The site on this Dabb family protein posed a mixed chemical problem. Its helices and a neighboring strand presented mostly nonpolar side chains, interrupted by charged ones, so a nanobody had to cover greasy surface without leaving a buried charge unpartnered. All structures and outcomes here were computed rather than measured, so even the most plausible binding effects remain predictions.

Target sequence: MLRILCASTLAACAIGLAGCSTCPSSQTAPAPRPALISHIVLISLHDTGDIPSLIADSDRLLPFIPGVVAYAAGQHIDTGRPSVLTDYHVGLYIGFASVQDYAVYVDHPNHVELVETWRPRIASLRVWDVLDETP

Starting nanobody: QVQLQESGGGLVQAGGSLRLSCTYSGQLFILVPMGWFRQAPGKERETVATIGPGGRRIQYADAVKGRFTISRDNAKDTVYLEMNSLKPEDTAVYYCASDWDWFSIDDPANWGQGTQVTVSS

The two are predicted to dock like this:
Amino acid sequence: MLRILCASTLAACAIGLAGCSTCPSSQTAPAPRPALISHIVLISLHDTGDIPSLIADSDRLLPFIPGVVAYAAGQHIDTGRPSVLTDYHVGLYIGFASVQDYAVYVDHPNHVELVETWRPRIASLRVWDVLDETP
Amino acid sequence: QVQLQESGGGLVQAGGSLRLSCTYSGQLFILVPMGWFRQAPGKERETVATIGPGGRRIQYADAVKGRFTISRDNAKDTVYLEMNSLKPEDTAVYYCASDWDWFSIDDPANWGQGTQVTVSS
């Protein structure tokens, strides 16, 4: 938000002319939908010292798989809200435009490498797949 | 919910061939990893071949490499096992299975009823 002192706009005044040479563009557009299928993975590790390495390997391997249209990886963050689960260390988000792209991802060598590298170090892995049904 | 149904078993002479089929009755077969397993009388069940949802990741037991071929037809929700150069040691009940744990391919969630393959010498 940039208010120039802007508010001064006020200014107004000046009034009559000023027109709004710096009016911000409207921000009414809805947020983009990230994917048809959102593949959400919550991971707990045996050793939390491995968190940076898991994120680095995920960042190196997953977003480059053909058909991935949205990607995020990061640590759990405690926002203080009671409904936030706290029994995981790393979250992965992978978005697909179709079921076919998801199937390609599952077998892709980059995905296989990540799974095989990290399987012995993962204490638990939970997956949520969400279909975007917005009109 | 998911039902797996094998077919194509039977009696065959050593050196012969059979083609097993397994139909999958669930939704989204294209996302489902599939496999063939076998169990001879008095023995533990063992993995024969597995195929990933994309059809790209295929694995075979050493005993069947070069003789057996796993494939899938996602339009027909079907997985196949082409068995060539059959040996008496291949005699077993063959099971189709799906949906195994990320941490183990020996623990599939869904199993078929099995089809008998008998190879006579």

Numbering runs sequentially along each chain, not by an antibody scheme. At the start, the binder's CDR1 residues Ile30 and Leu31 covered a helical patch around target Val99 and Ala103. CDR2 made backbone hydrogen bonds to target Asp107, while CDR3 residues Trp102 and Phe103 together reached target Val115, Arg119, Ile122 and Leu125. Each step mutated the incumbent, the best design up to that point.

## Step 1: Ile30→Gly + Pro53→Ser

Predicted binding strength for this variant was far lower than for the starting design, which stayed. Binder Ile30 had rested against target Gln100 and Ala103, and binder Pro53 against target Ala103 and Val106. The variant could not be placed reliably, perhaps because it shed nonpolar surface and loosened two loops at once.

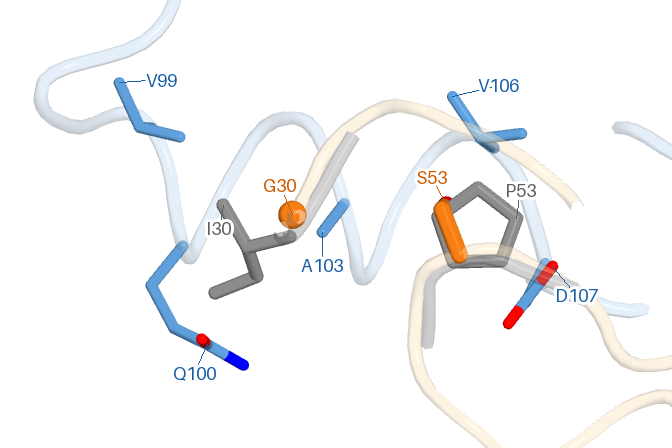
Pro53→Ser + Ile30→Gly near target Gln100, Ala103 and Val106, with old side chains gray, new ones orange and target residues blue. Only one of the repeated predictions is pictured each time, with dashes for its possible hydrogen bonds; the text counts only contacts that most of the models share.

## Step 2: Val32→Ile + Gly54→Thr

This pair tended to improve modelled binding and became the incumbent. In CDR2, Thr54 kept glycine's backbone hydrogen bond to target Asp107, added a side-chain bond to it, and packed against target Ala103, Val104 and Asp107. Threonine's hydroxyl and methyl plausibly suited this half-polar spot, outweighing the backbone bonds lost by binder Gly55 and Arg56 and some packing lost by binder Ile30. Binder position 32 made no lasting contact either way, though its contribution was not isolated.

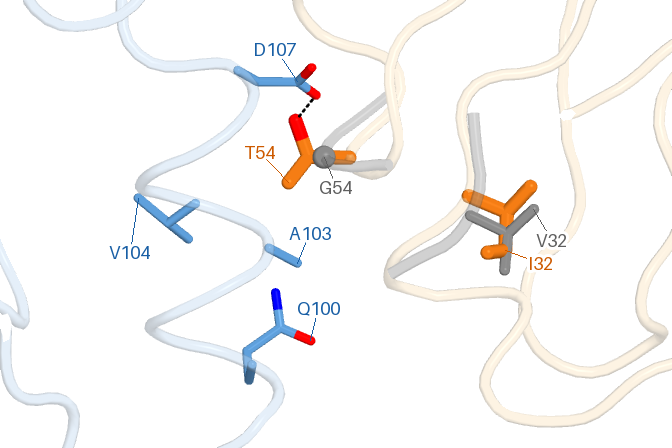
Gly54→Thr + Val32→Ile, with target Gln100, Ala103, Val104 and Asp107.

## Step 3: Leu28→Phe + Pro53→Ala

These mutations were predicted to leave the nanobody about as able to bind, and were not kept. Binder Phe28 lay against target Val99 as leucine had. Binder Ala53 preserved proline's contact with target Val106 and gained a backbone hydrogen bond to target Asp107, while binder Phe103 picked up target Ala123. The added contacts brought no evident advantage.

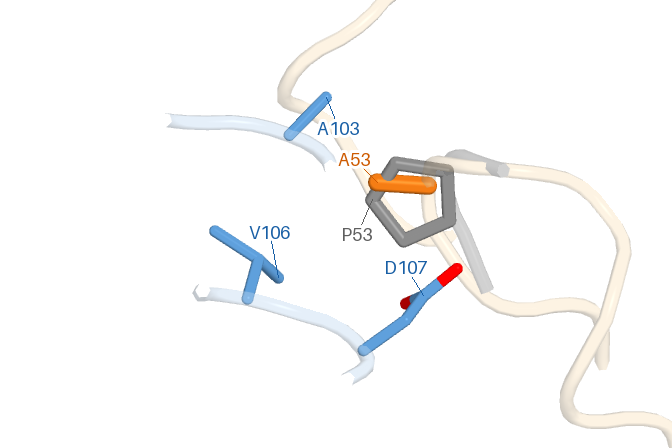
Pro53→Ala beside target Ala103, Val106 and Asp107.

## Step 4: Ile30→His + Gly52→His + Pro53→Arg

For predicted binding, this combination was severely detrimental, and the incumbent stood. Binder Ile30 and Gly52 had only grazed the target, while binder Pro53 sat on target Val106. No dependable pose emerged. Larger, polar side chains may have crowded CDR2 against the helix, but no single mutation could be blamed.

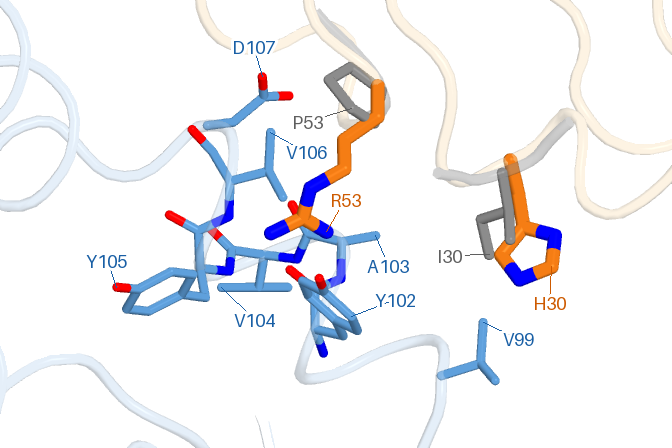
Pro53→Arg + Ile30→His laid onto the earlier design's pose, with target Val99 and Tyr102 through Asp107.

## Step 5: Leu31→Thr + Phe103→Tyr

For this variant, computed affinity declined, so it was dropped. Binder Leu31 had spanned target Val99, Tyr102 and Ala103, of which the shorter, more polar threonine retained only Tyr102. Binder Tyr103 kept target Ile122 and Leu125 and added Val115 and Arg119. Lost CDR1 packing may have outweighed that gain, or the tyrosine hydroxyl may have been costly to bury.

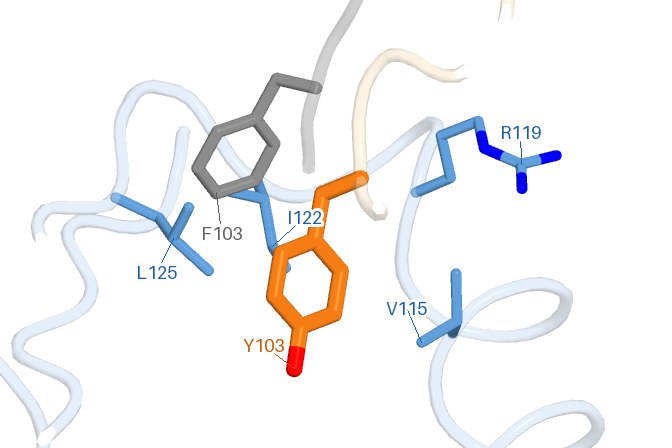
Phe103→Tyr, with the old binder laid onto the new pose beside target Val115, Arg119, Ile122 and Leu125.

## Step 6: Trp102→Pro + Phe103→Leu + Ile105→Pro

Checked in silico, this CDR3 trio looked like an upgrade and was carried forward. Binder Pro102 gave up tryptophan's contact with target Val115 but kept the backbone hydrogen bond to target Arg119. Binder Leu103 held target Ile122 and Leu125 and added Arg119 and Ser124. Binder Pro105 settled against target Arg119, which isoleucine had only brushed. The prolines may have stiffened the loop in a shape that seated the leucine well.

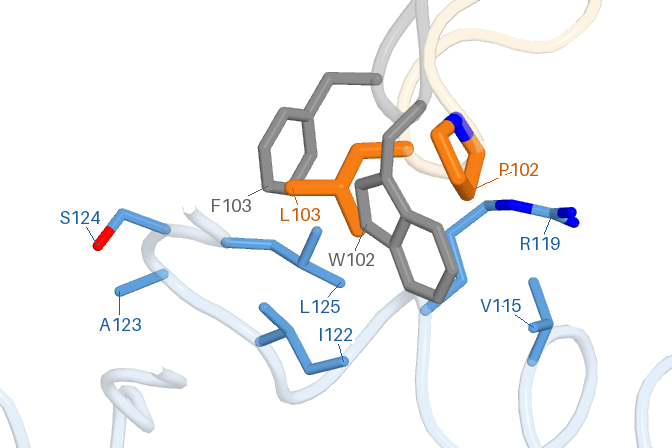
Phe103→Leu + Trp102→Pro, with target Val115, Arg119 and Ile122 through Leu125.

## Step 7: Thr54→Gly + Leu103→Phe

Modelled binding strength for this double reversion seemed far lower than for the incumbent, which remained. It removed the threonine side chain that bonded to target Asp107 and the leucine that bridged target Arg119 and Leu125, leaving no credible pose. Both restored residues had made contacts in the starting design, so their fit probably depended on the surrounding loops.

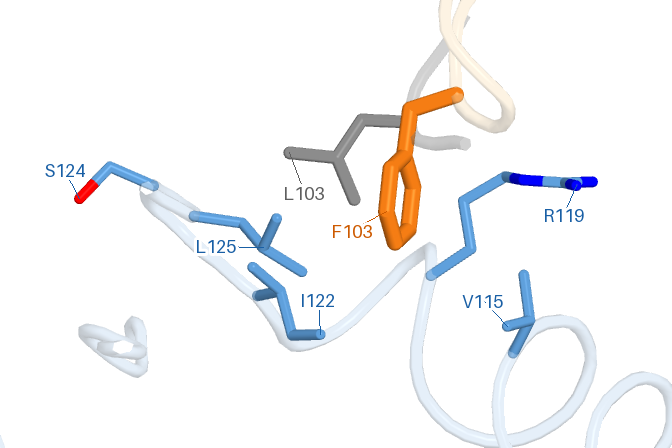
Leu103→Phe among target Val115, Arg119, Ile122, Ser124 and Leu125.

## Step 8: Leu31→Ile + Gly55→Asn

This pair tended to worsen predicted binding and was set aside. Binder Ile31 kept target Tyr102 and Ala103 but lost Val99, as threonine had, suggesting that leucine's reach mattered. Binder Asn55, like glycine, only skimmed target Asp107. Packing on that aspartate shifted from binder Thr54 to Pro53 and Arg56, and binder Leu103 lost target Leu125.

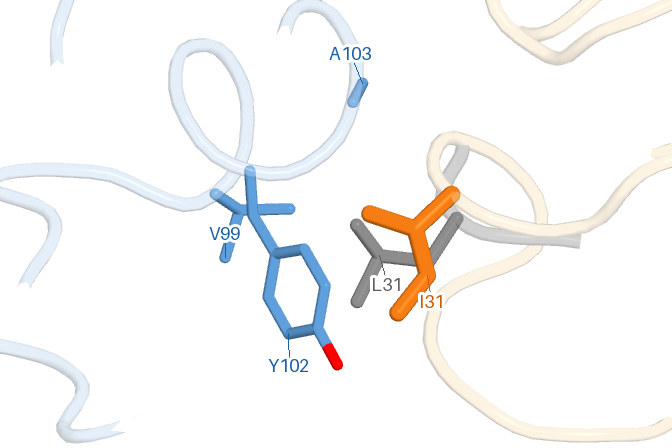
Leu31→Ile beside target Val99, Tyr102 and Ala103.

## Step 9: Leu28→Ser + Thr54→Gly

These mutations were expected to leave the nanobody far less able to bind, and were discarded. Binder Leu28 had covered target Val99, and binder Thr54 had engaged target Ala103, Val104 and Asp107. The variant had no trustworthy placement. This second steep loss with glycine restored pointed to the threonine as an anchor, although each case included another mutation.

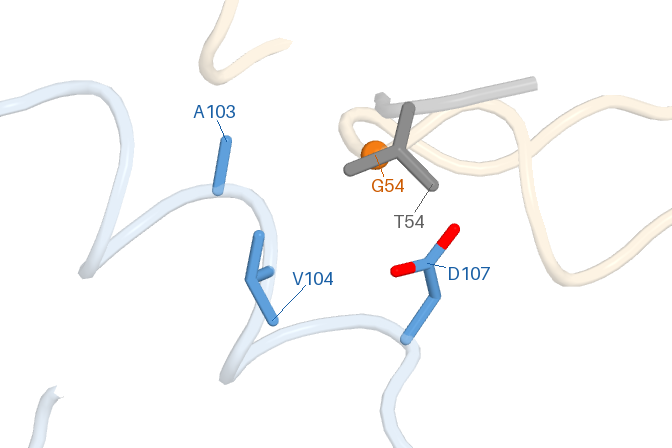
Thr54→Gly beside target Ala103, Val104 and Asp107.

## Step 10: Arg56→Lys + Ser104→Asp + Ala109→Ser

For computed binding, this set was beneficial, and it became the incumbent. Binder Lys56 stayed at the fringe of target Asp107, as arginine had, and CDR3 positions 104 and 109 made no persistent contact before or after. The contacts did not explain the gain.

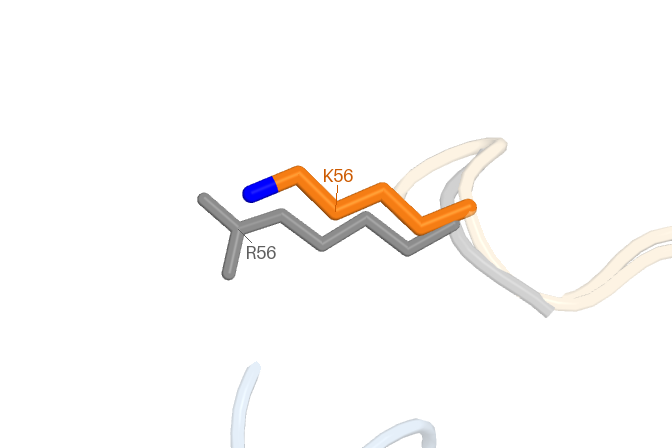
Arg56→Lys, with no target residue close enough to be drawn.

## Step 11: Ile32→Thr + Lys56→Gly + Asp101→Phe

For this variant, predicted affinity declined, and the incumbent held. Binder positions 32 and 101 still had no stable contact, and position 56 remained marginal. Binder Pro53, however, lost its packing against target Ala103, hinting at an indirect change in loop shape.

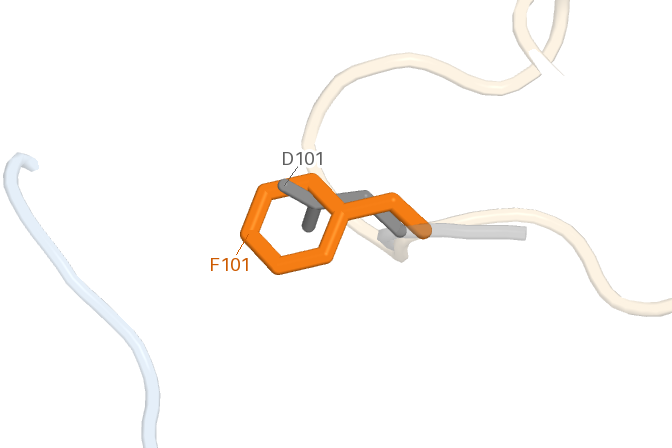
Asp101→Phe, with no target residue near enough to show.

## Step 12: Gly52→Asp + Pro105→Val

In silico, this pair looked like a major downgrade and was not kept. Binder Gly52 had lain at the edge of target Asp107, and binder Pro105 against target Arg119. No reliable pose was found afterward. The new carboxylate may have repelled the target's aspartate, and losing the proline may have relaxed CDR3.

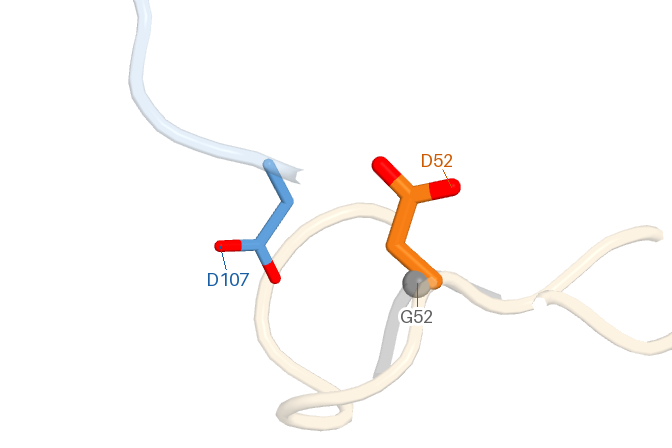
Gly52→Asp near target Asp107.

## Step 13: Leu28→Ile + Pro102→Val + Leu103→Trp

Predicted binding strength fell far below that of the incumbent, which stayed. Binder Ile28 scarcely reached target Val99, where leucine had packed, while binder Val102 retained the backbone bond to target Arg119. Binder Trp103 lost target Ser124 but gained Val115, Trp118 and a backbone bond to Arg119. Those extra contacts may have come at the price of a strained loop.

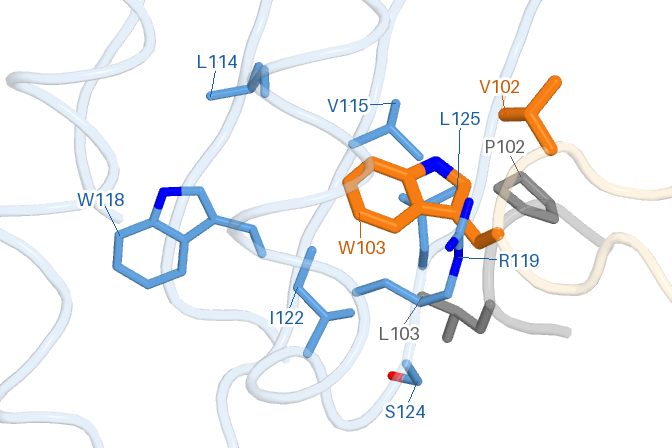
Leu103→Trp + Pro102→Val, with target residues including Val115, Trp118, Arg119 and Leu125.

## Step 14: Ile30→Tyr + Leu103→Tyr

This pair worsened modelled binding sharply and was dropped. Binder Ile30 had lightly touched target Val99, Gln100 and Ala103, while binder Leu103 had fitted between helix and strand. The variant could not be positioned with confidence, and either ring might have been too bulky.

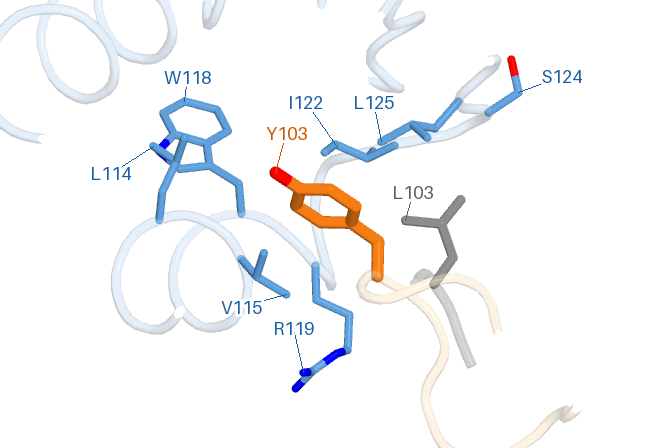
Leu103→Tyr, with target residues including Val115, Arg119, Ile122 and Leu125.

## Step 15: Leu28→Tyr + Ile30→Val

These CDR1 mutations were predicted to leave the nanobody better able to bind, and were kept. Binder Tyr28 rested on target Val99 as leucine had. The smaller binder Val30 still brushed target Val99 and Ala103, but no longer Gln100. A ring may have covered the target's valine better, yet phenylalanine had brought no gain in the step 3 pair, so the cause remained uncertain.

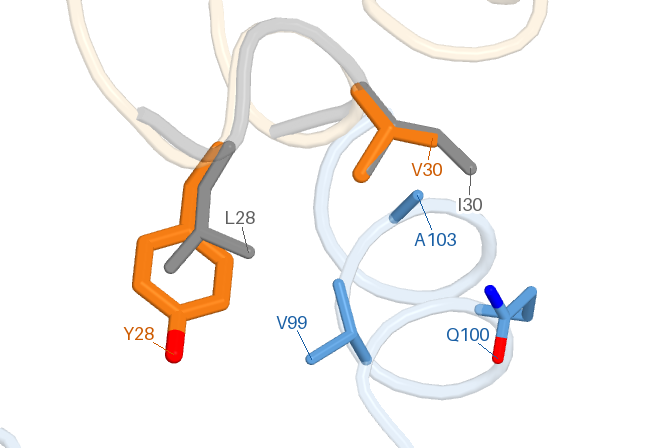
Ile30→Val + Leu28→Tyr beside target Val99, Gln100 and Ala103.

## The resulting design and the site's preferences

The step 15 design was the best overall, with far better predicted binding than the start. It carried the mutations of steps 2, 6, 10 and 15.

Final sequence: QVQLQESGGGLVQAGGSLRLSCTYSGQYFVLIPMGWFRQAPGKERETVATIGPTGKRIQYADAVKGRFTISRDNAKDTVYLEMNSLKPEDTAVYYCASDWDPLDPDDPSNWGQGTQVTVSS

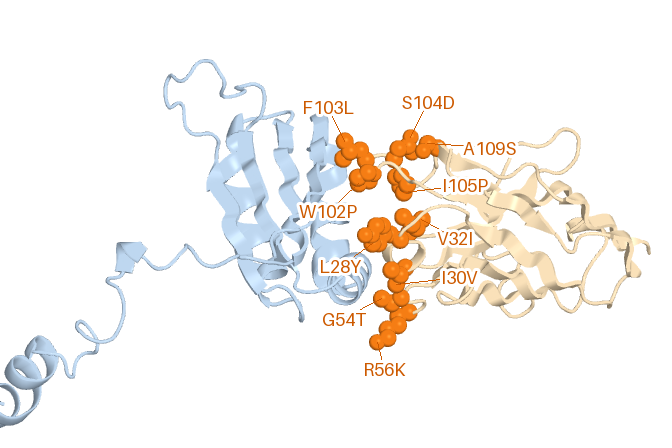
The whole final complex, with the target pale blue, the binder pale orange and side chains that differ from the start as orange spheres.

The predictions favored three linked areas of contact. In CDR1, Leu31 spanned target Val99, Tyr102 and Ala103, supported by a sizable side chain at binder position 28 and a modest aliphatic one at 30. In CDR2, compact Pro53 and hydrogen-bonding Thr54 lay on the helix, while binder Arg57, never varied, formed a salt bridge with target Asp107. In CDR3, Leu103 covered target Arg119, Ile122, Ser124 and Leu125, flanked by binder prolines at 102 and 105 that both engaged the arginine.

The predictions disfavored variants with β-branched residues at binder position 31, histidine or aspartate at 52, polar side chains at 53, a return to glycine at 54, or an aromatic ring in place of Leu103. Because mutations always came in groups, these preferences remained inferences. Overall, the models favored compact nonpolar packing with polar partners for target Asp107, and extra bulk did not reliably help even when it added contacts.